# A minibinder against a 2'-5' RNA ligase from Hymenobacter

The binder covers a surface of the Hymenobacter 2'-5' RNA ligase made largely of β-strands, bordered by loops that carry aromatic and charged side chains. It is a minibinder of 94 residues. Its second and fourth helices and neighboring loops lie against this surface, while its C-terminal strand forms backbone hydrogen bonds with the target's strands.

Target sequence: MNAQNADRINRLIKSLESEFGLDDVQATPDPHITYQLAGVRKLSALKQVLRDVARHTQPFVAHTTGLGVFPGPNPVIYIPVLRSDALNHLHRRVLRATAPLCLRTDKFSGPDCWLPHISLALHDTTPELLGPVMQYLNHQTFNLKLAVTNLAILREEGEQFVPEKIFSFEGHKHEPAPSLFEASK

Starting binder sequence: GAASRRAIRMAREFLGGERDDPAQLHIIRAEILLAENPGFAPELARFLREASERGLTMRERRRELREFLAELNRRDSRETGLPEIDFVAIQAQV

The two are predicted to dock like this:
């Protein structure tokens, strides 16, 4: 079910390249939902806190509906993801866990302005392409169920985003916090 | 400061000024680096003025800015003795 929907999104993204020459979105290899962009100096600590978040998260299903556009000289075309309680809760847990480690985070990841989405086209769009691309997409269904099963850290390397680490959700019950004596190491 | 805020506005305009992850990551890079070393602000502003005159495509603008900020990150690391800043996206992959 959910793997079939991710494959549909991937095929659609590739069709936008073949039909319109739009391929900048493929800089990230998989369809994704971004929770946060950040700068950090302690990458290993970031991995530890996000591993813990993922370990204590049950996989869940996210729902999508429709299409959206972020307007501008290079419009972004995207599939909005509905902010269910599960998705909002995960997002807040990510923000809380990473806050002590981030030097700064993007303004669009704040809880009051976050619009979760899966991008279909990015920087290589033009306003002139927007009409034809939207007409092309209008023949598709965008009411999807997507499995949310992981948390990933990606870094930009050249023109690509590469996985630094991917943590599968494990659904463990929360363990007691480590003692302050252990934190002193 | 005022010089850093001006340079960041120039960077946003240079990148098209809208909501997408790669553009925002560059803006975060610039904001952090200018906060760590305010003296980078005139250098960034100069780079953006000169690059804007070269007729670059948006893909070329992003590449050029990325490379410039990567050099500033290396200089910041050398000057502070701290590790280079890692710029990351935190995502769910579906």
């Amino acid at each position: 079910m959910n793997a079939q929907n991710a494959d549909r999104i991937n095929r659609l993204i590739k069709s936008l390249e073949s039909e319109f020459g739009l391929d900048d979105v493929q800089a990230t290899p998989d369809p994704h939902i971004t929770y946060q962009l950040a700068g950090v100096r302690k990458l290993s600590a970031l991995k530890q806190v996000l591993r813990d978040v993922a370990r204590h998260t049950q996989p869940f299903v996210a729902h999508t509906t429709g299409l959206g556009v972020f307007p501008g000289p290079n419009p972004v075309i995207y599939i909005p993801v509905l902010r269910s309680d599960a998705l909002n809760h995960l997002h807040r847990r990510v923000l809380r866990a990473t806050a002590p480690l981030c030097l700064r985070t993007d303004k669009f990841s704040g809880p009051d302005c976050w619009l979760p989405h899966i991008s279909l086209a990015l920087h290589d769009t033009t306003p002139e392409l927007l009409g034809p691309v939207m007409q092309y997409l209008n023949h598709q269904t965008f009411n999807l169920k997507l499995a949310v099963t992981n948390l990933a850290i990606l870094r930009e390397e050249g023109e690509q985003f590469v996985p630094e680490k991917i943590f599968s959700f494990e659904g463990h019950k929360h363990e007691p916090a480590p003692s302050l004596f252990e934190a002193s190491k | 400061g005022a010089a850093s805020r001006r340079a960041i506005r120039m960077a946003r305009e240079f990148l098209g000024g809208e909501r997408d992850d790669p553009a925002q990551l560059h803006i975060i890079r610039a904001e952090i680096l200018l906060a760590e070393n305010p003296g980078f602000a005139p250098e960034l502003a100069r780079f953006l003025r000169e690059a804007s005159e070269r007729g670059l495509t948006m893909r070329e603008r992003r590449r050029e800015l990325r490379e410039f900020l990567a050099e500033l990150n290396r200089r910041d690391s050398r000057e502070t003795g701290l590790p280079e800043i890692d710029f990351v996206a935190i995502q769910a992959q579906v």

All structures and changes in binding described here are computed, and none is measured. Each trial makes one edit to the parent sequence, meaning the best design up to that point, and only an edit predicted to improve on it is carried forward.

## The helices and the loop before the strand

Does R62E confer improved recognition of the target? No, predicted recognition is about the same. Arg62, in the binder's fourth helix, rests against the target's His123 and hydrogen bonds to it. Glutamate does both as well, although it brings a negative charge near the target's Asp24. Keeping the histidine contact may be why the charge reversal is tolerated.

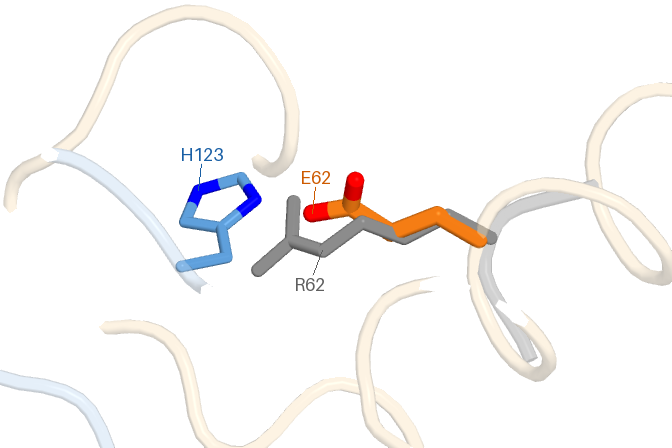
R62E beside target His123, with the old side chain in gray, the new one in orange and the target in blue. Here and below, any dashes link polar atoms that lie close in one sampled model; the text goes by what most predictions agree on, which may be fewer bonds.

Judge the P83Q variant: does binding to the target drop? No, modelled binding holds steady. Binder residue 83, in the loop before the strand, hydrogen bonds to the target's Arg41 through its backbone. Glutamine keeps that bond, which suggests that the proline ring is dispensable.

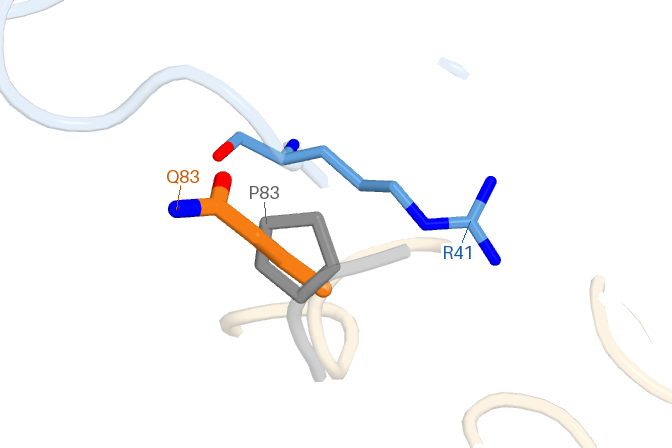
P83Q next to target Arg41.

Does I28V reduce the binder's affinity for the target? No, computed affinity seems steady. Ile28, in the binder's second helix, touches the target's Leu37, Thr105 and Asp106. Valine is one carbon smaller and keeps only Asp106, so the extra reach of isoleucine appears to contribute little here.

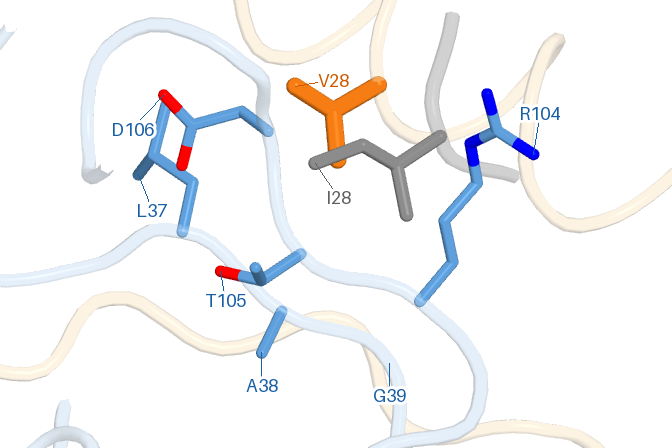
I28V among target Leu37, Ala38, Gly39, Arg104, Thr105 and Asp106.

How does the E36M variant fare against the target compared with the parent sequence? It is predicted to fare about equally. Glu36, in the binder's second helix, forms a salt bridge with the target's Arg41, which uncharged methionine only grazes. The binder's Asp76 also pairs with that arginine and may cushion the loss.

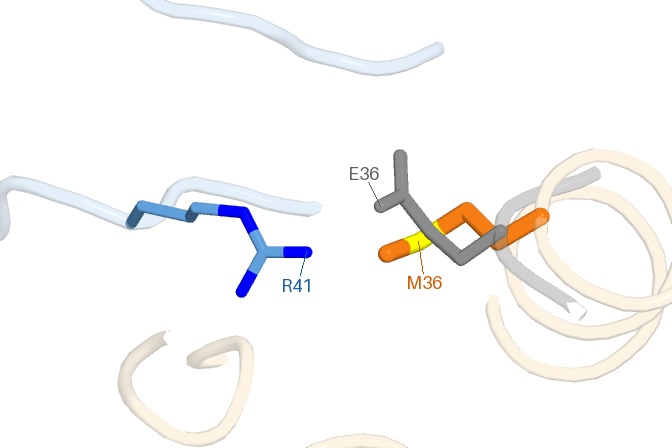
E36M near target Arg41.

## The start of the strand

Is F87N likely to strengthen binding? Yes, stronger binding is predicted. In the binder's strand, Phe87 lies against the target's Gly39. Asparagine instead meets the target's Glu156, gaining both a backbone-to-backbone hydrogen bond and one involving a side chain. A smaller, polar residue may let the strand pair more fully with the target.

Contacts shift elsewhere too: the binder's Ile90 reaches the target's Thr98, while the binder's Gln24 leaves the target's Phe108. F87N is carried forward into the parent sequence.

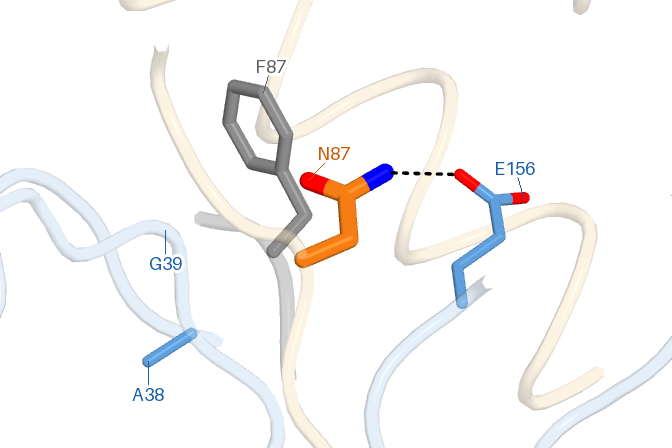
F87N with target Ala38, Gly39 and Glu156.

Does N87Q improve recognition of the target? No, recognition is essentially unaffected in the prediction. The binder's Gln87 keeps the backbone pairing with the target's Glu156 but loses asparagine's other contacts with it. The advantage over phenylalanine therefore probably comes from backbone pairing or from removing the bulky ring, more than from the additional hydrogen bond. The binder keeps Asn87.

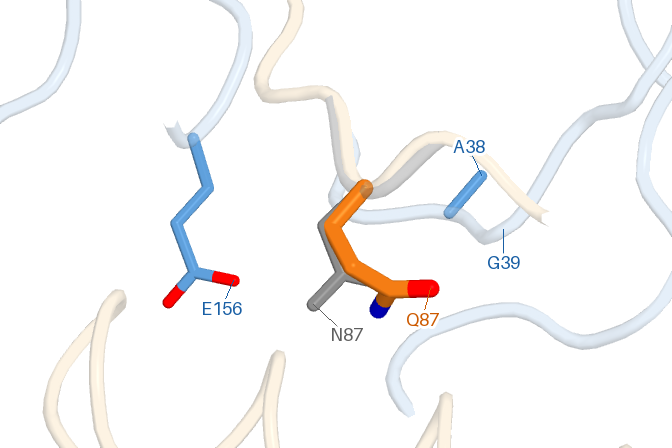
N87Q with target Ala38, Gly39 and Glu156.

Consider the A89Q variant: does binding drop? No, it is expected to hold steady. Binder residue 89 pairs its backbone with the target's Leu154 in either form. Glutamine adds contacts with the target's Leu37 and Phe161, but the binder's nearby Gln91 loses its hold on the target's Thr34. These changes may offset each other.

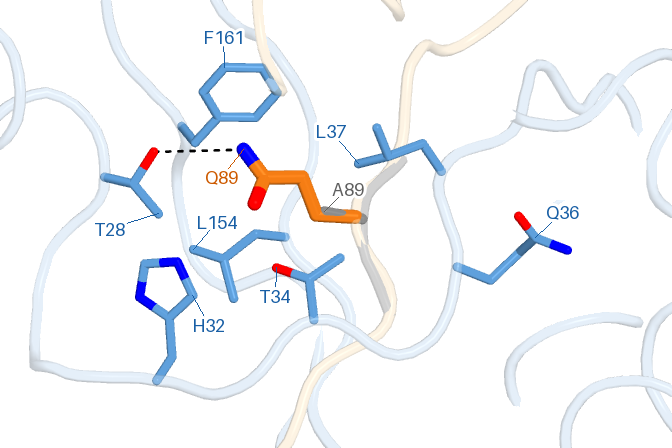
A89Q among target residues including Thr34, Leu37, Leu154 and Phe161.

Does D86T reduce affinity for the target? No, predicted affinity seems unchanged. Asp86 opens the binder's strand, pairing its backbone with the target's Val40 and leaning on the target's Arg155. Threonine preserves both contacts, so a negative charge seems unnecessary despite the neighboring arginine.

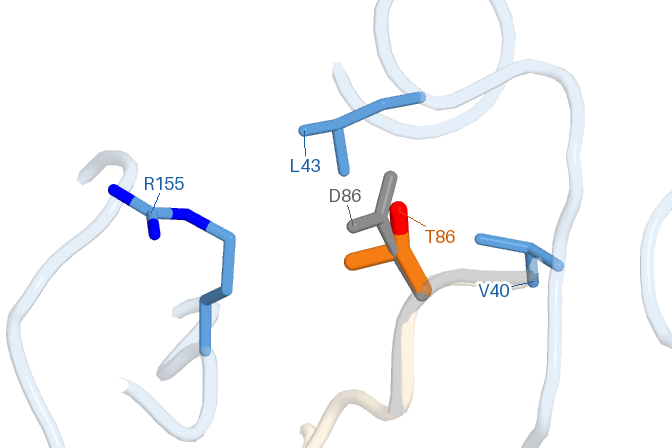
D86T beside target Val40, Leu43 and Arg155.

## The loops and the second helix

How does R19K fare compared with the parent sequence? It fares worse in the prediction. Arg19, in the loop before the binder's second helix, lies against the target's Phe70 and Phe108. Lysine loses both and only brushes the target's Pro71. The neighbors loosen too: the binder's Glu18 parts from the target's Lys107 and Phe108, and the binder's Asp20 no longer rests on the target's His123.

Positive charge alone is apparently insufficient. Arginine's flat guanidinium group probably suits these aromatic rings better than lysine's amine.

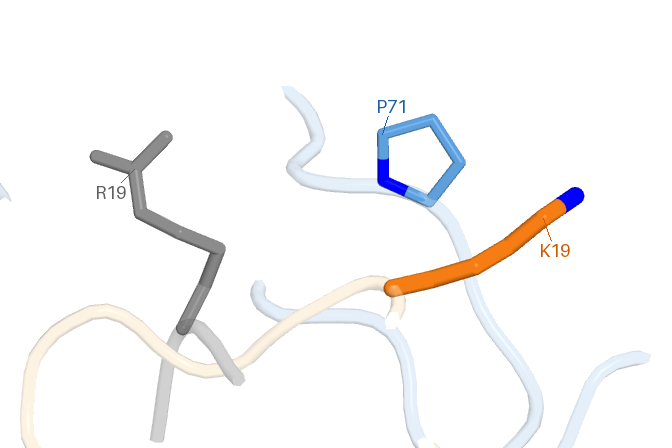
R19K near target Pro71, with the old binder overlaid on the new pose.

Is I85F likely to strengthen binding? No, it is predicted to be neutral. Ile85, in the loop leading into the binder's strand, touches the target's Gly39 and Arg41. Phenylalanine keeps Arg41 and exchanges Gly39 for the target's Leu103. The site seems to accommodate a larger hydrophobic group without rewarding it.

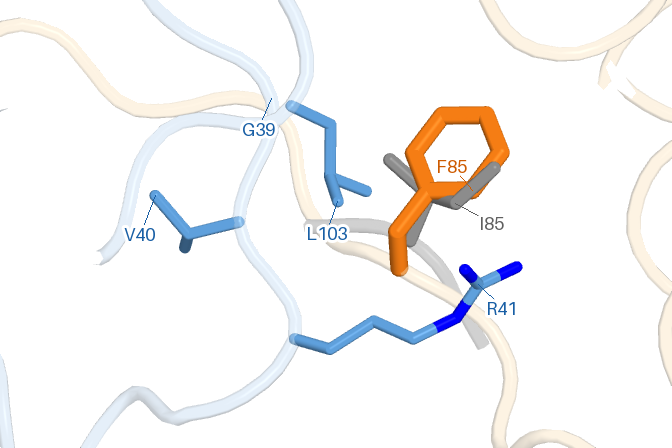
I85F with target Gly39, Val40, Arg41 and Leu103.

Does A35R confer better recognition of the target? No, modelled recognition stays level. Ala35, in the binder's second helix, scarcely reaches the target's Arg104. Arginine extends far enough to hydrogen bond to the backbone of the target's Leu103, but places its positive charge near Arg104. Repulsion may cancel what the new bond offers.

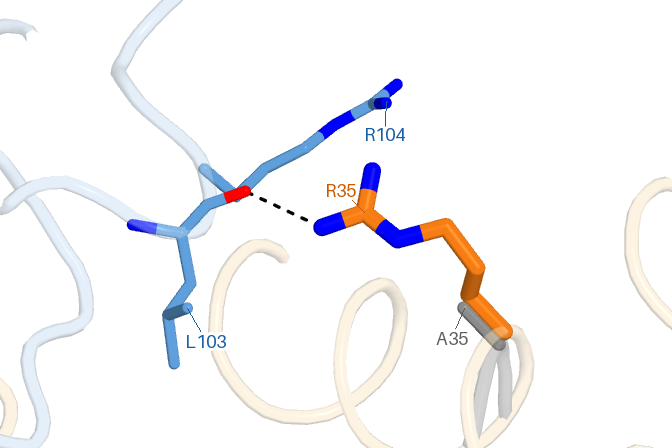
A35R beside target Leu103 and Arg104.

Judge the E36D variant: does binding to the target fall? No, computed binding holds. Aspartate at binder position 36 is shorter than glutamate yet still forms the salt bridge with the target's Arg41. Since methionine is also tolerated, neither length nor charge seems decisive among the residues tried here.

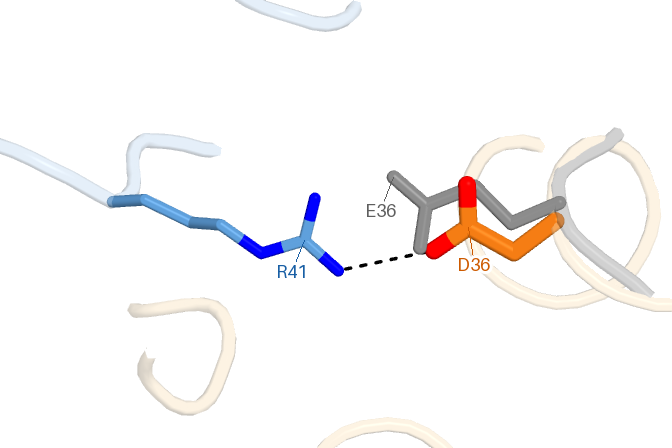
E36D next to target Arg41.

Does L25K reduce the binder's affinity? Yes, predicted affinity decreases. Leu25, in the binder's second helix, sits against the target's hydrophobic Leu37 and Phe161, and lysine retains only Phe161. Nearby, the binder's Asp21, Pro22 and Gln24 lose contacts with the target's Thr34, Phe161 and Leu37, respectively. A charged group on this nonpolar patch probably unsettles the beginning of the helix.

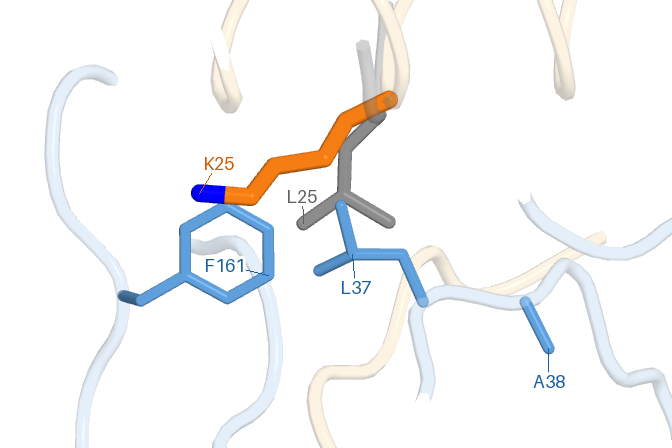
L25K with target Leu37, Ala38 and Phe161.

How does the D20N variant compare with the parent sequence? It is expected to fare about equally. Asp20, in the loop before the binder's second helix, touches and hydrogen bonds to the target's His123. Asparagine, similar in size but uncharged, gives up those contacts and meets the target's His117 instead. The exchange appears to be an even one.

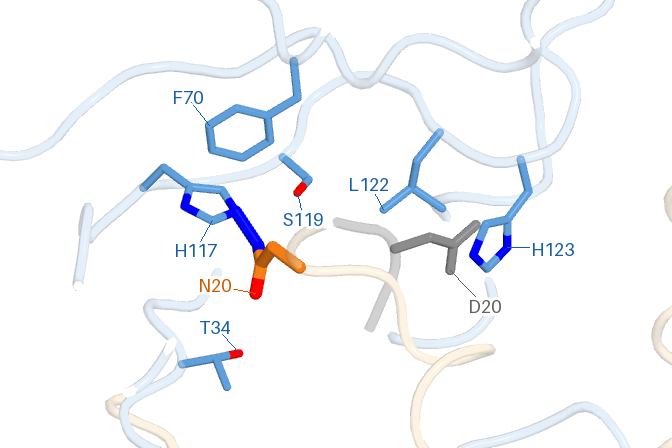
D20N among target residues including His117, Leu122 and His123.

## The strand tip and the helix edge

Is Q93V likely to tighten binding? No, the modelled effect is neutral. Near the end of the binder's strand, Gln93 touches the target's Ala152, whereas valine touches the target's Asp30. Both keep a backbone hydrogen bond to the target's Asn150, which may matter more than the choice of side chain.

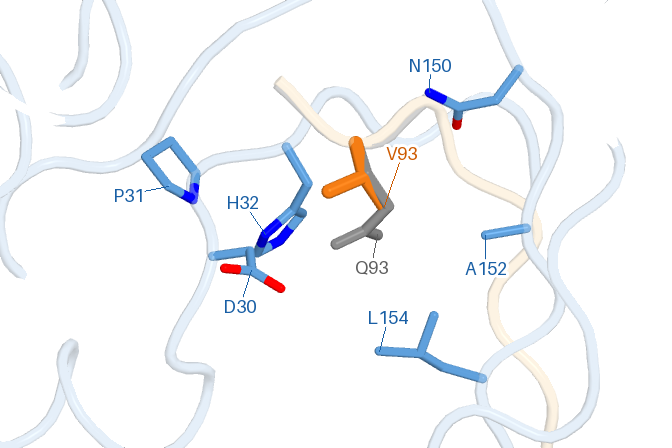
Q93V among target residues including Asp30, Asn150 and Ala152.

Does A35V improve recognition of the target? No, predicted recognition is much the same. Like alanine, valine at position 35 of the binder makes only glancing contact with the target's Arg104. Together with the arginine trial, this suggests a peripheral position with little influence on the interface.

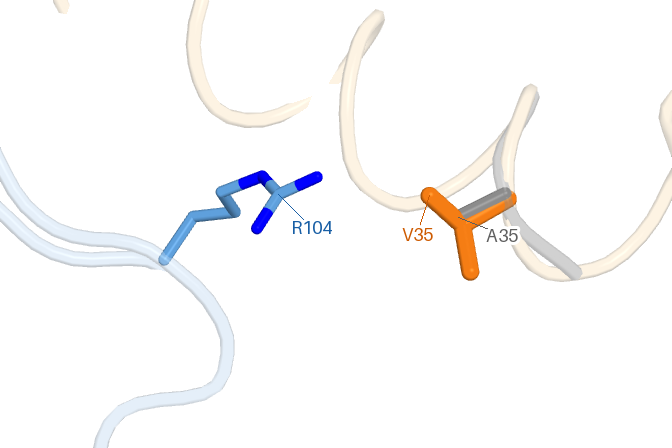
A35V near target Arg104.

## The loop before the second helix

Consider the R19M variant: does binding to the target drop? Yes, it is predicted to drop. The binder's Arg19 contacts the target's Phe70 and Phe108, but methionine finds no lasting partner, and the binder's Glu18 again loses Phe108. Lysine offers charge and methionine a long nonpolar chain, yet neither substitutes for arginine. This supports the inference that the guanidinium group helps seat the loop.

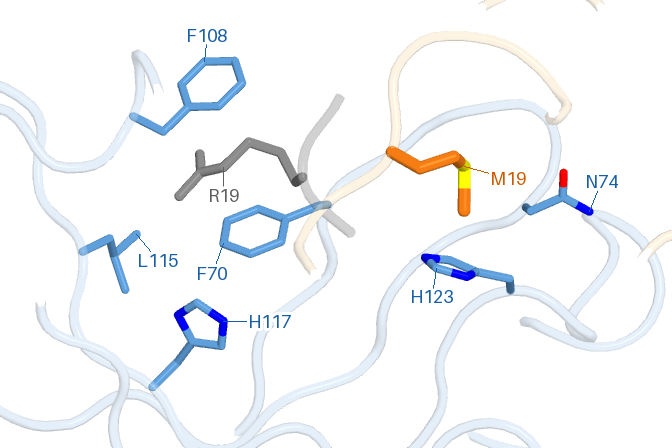
R19M among target residues including Phe70, Phe108 and His123.

Does D20S reduce affinity for the target? No, computed affinity seems to increase. Serine at binder position 20 keeps aspartate's contact and hydrogen bond with the target's His123 and also touches the target's Leu122. The binder's Pro22 shifts from His123 to Leu122. In the binder's fourth helix, Arg63 gains the target's Glu159, while Arg59 and Arg62 lose contacts with the target's Asp24 and His123, respectively.

Removing the charge is unlikely to be the whole explanation, because asparagine does that without benefit. The small hydroxyl side chain may let the loop settle against Leu122 while still bonding to His123. D20S is carried forward.

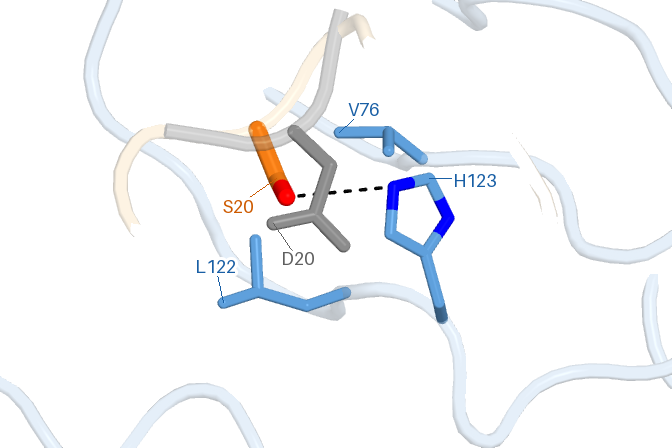
D20S with target Val76, Leu122 and His123.

## The whole interface

The best design overall is D20S/F87N, which is predicted to bind far better than the starting sequence.

Final binder sequence: GAASRRAIRMAREFLGGERSDPAQLHIIRAEILLAENPGFAPELARFLREASERGLTMRERRRELREFLAELNRRDSRETGLPEIDNVAIQAQV

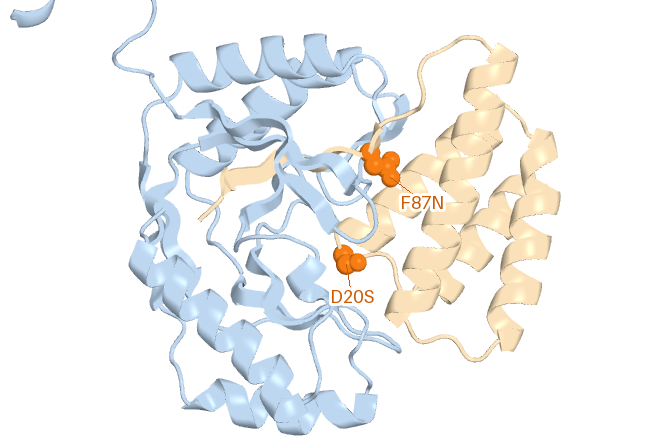
The final complex, with the target in pale blue, the binder in pale orange and the D20S/F87N side chains as orange spheres.

The predictions favor a binder whose strand, from Asp86 to Gln93, pairs with the target through its backbone, with Val88 and Ile90 supplying hydrophobic contacts. At binder position 87 they prefer asparagine or glutamine to phenylalanine. Asn87 shows no steady target contact in the final model, so avoiding the ring may matter more than any particular bond.

In and just before the binder's second helix, they favor arginine at 19 against the target's Phe70 and Phe108, a small hydrogen-bonding serine at 20 beside the target's Leu122 and His123, and a nonpolar leucine at 25 on the target's Leu37 and Phe161.

Binder positions 28, 35, 36, 62, 83, 85, 86, 89 and 93 tolerate the substitutions tried, with no predicted gain even where new contacts appear. The choices the predictions argue against are lysine or methionine at 19, lysine on the hydrophobic patch at 25, and phenylalanine at 87.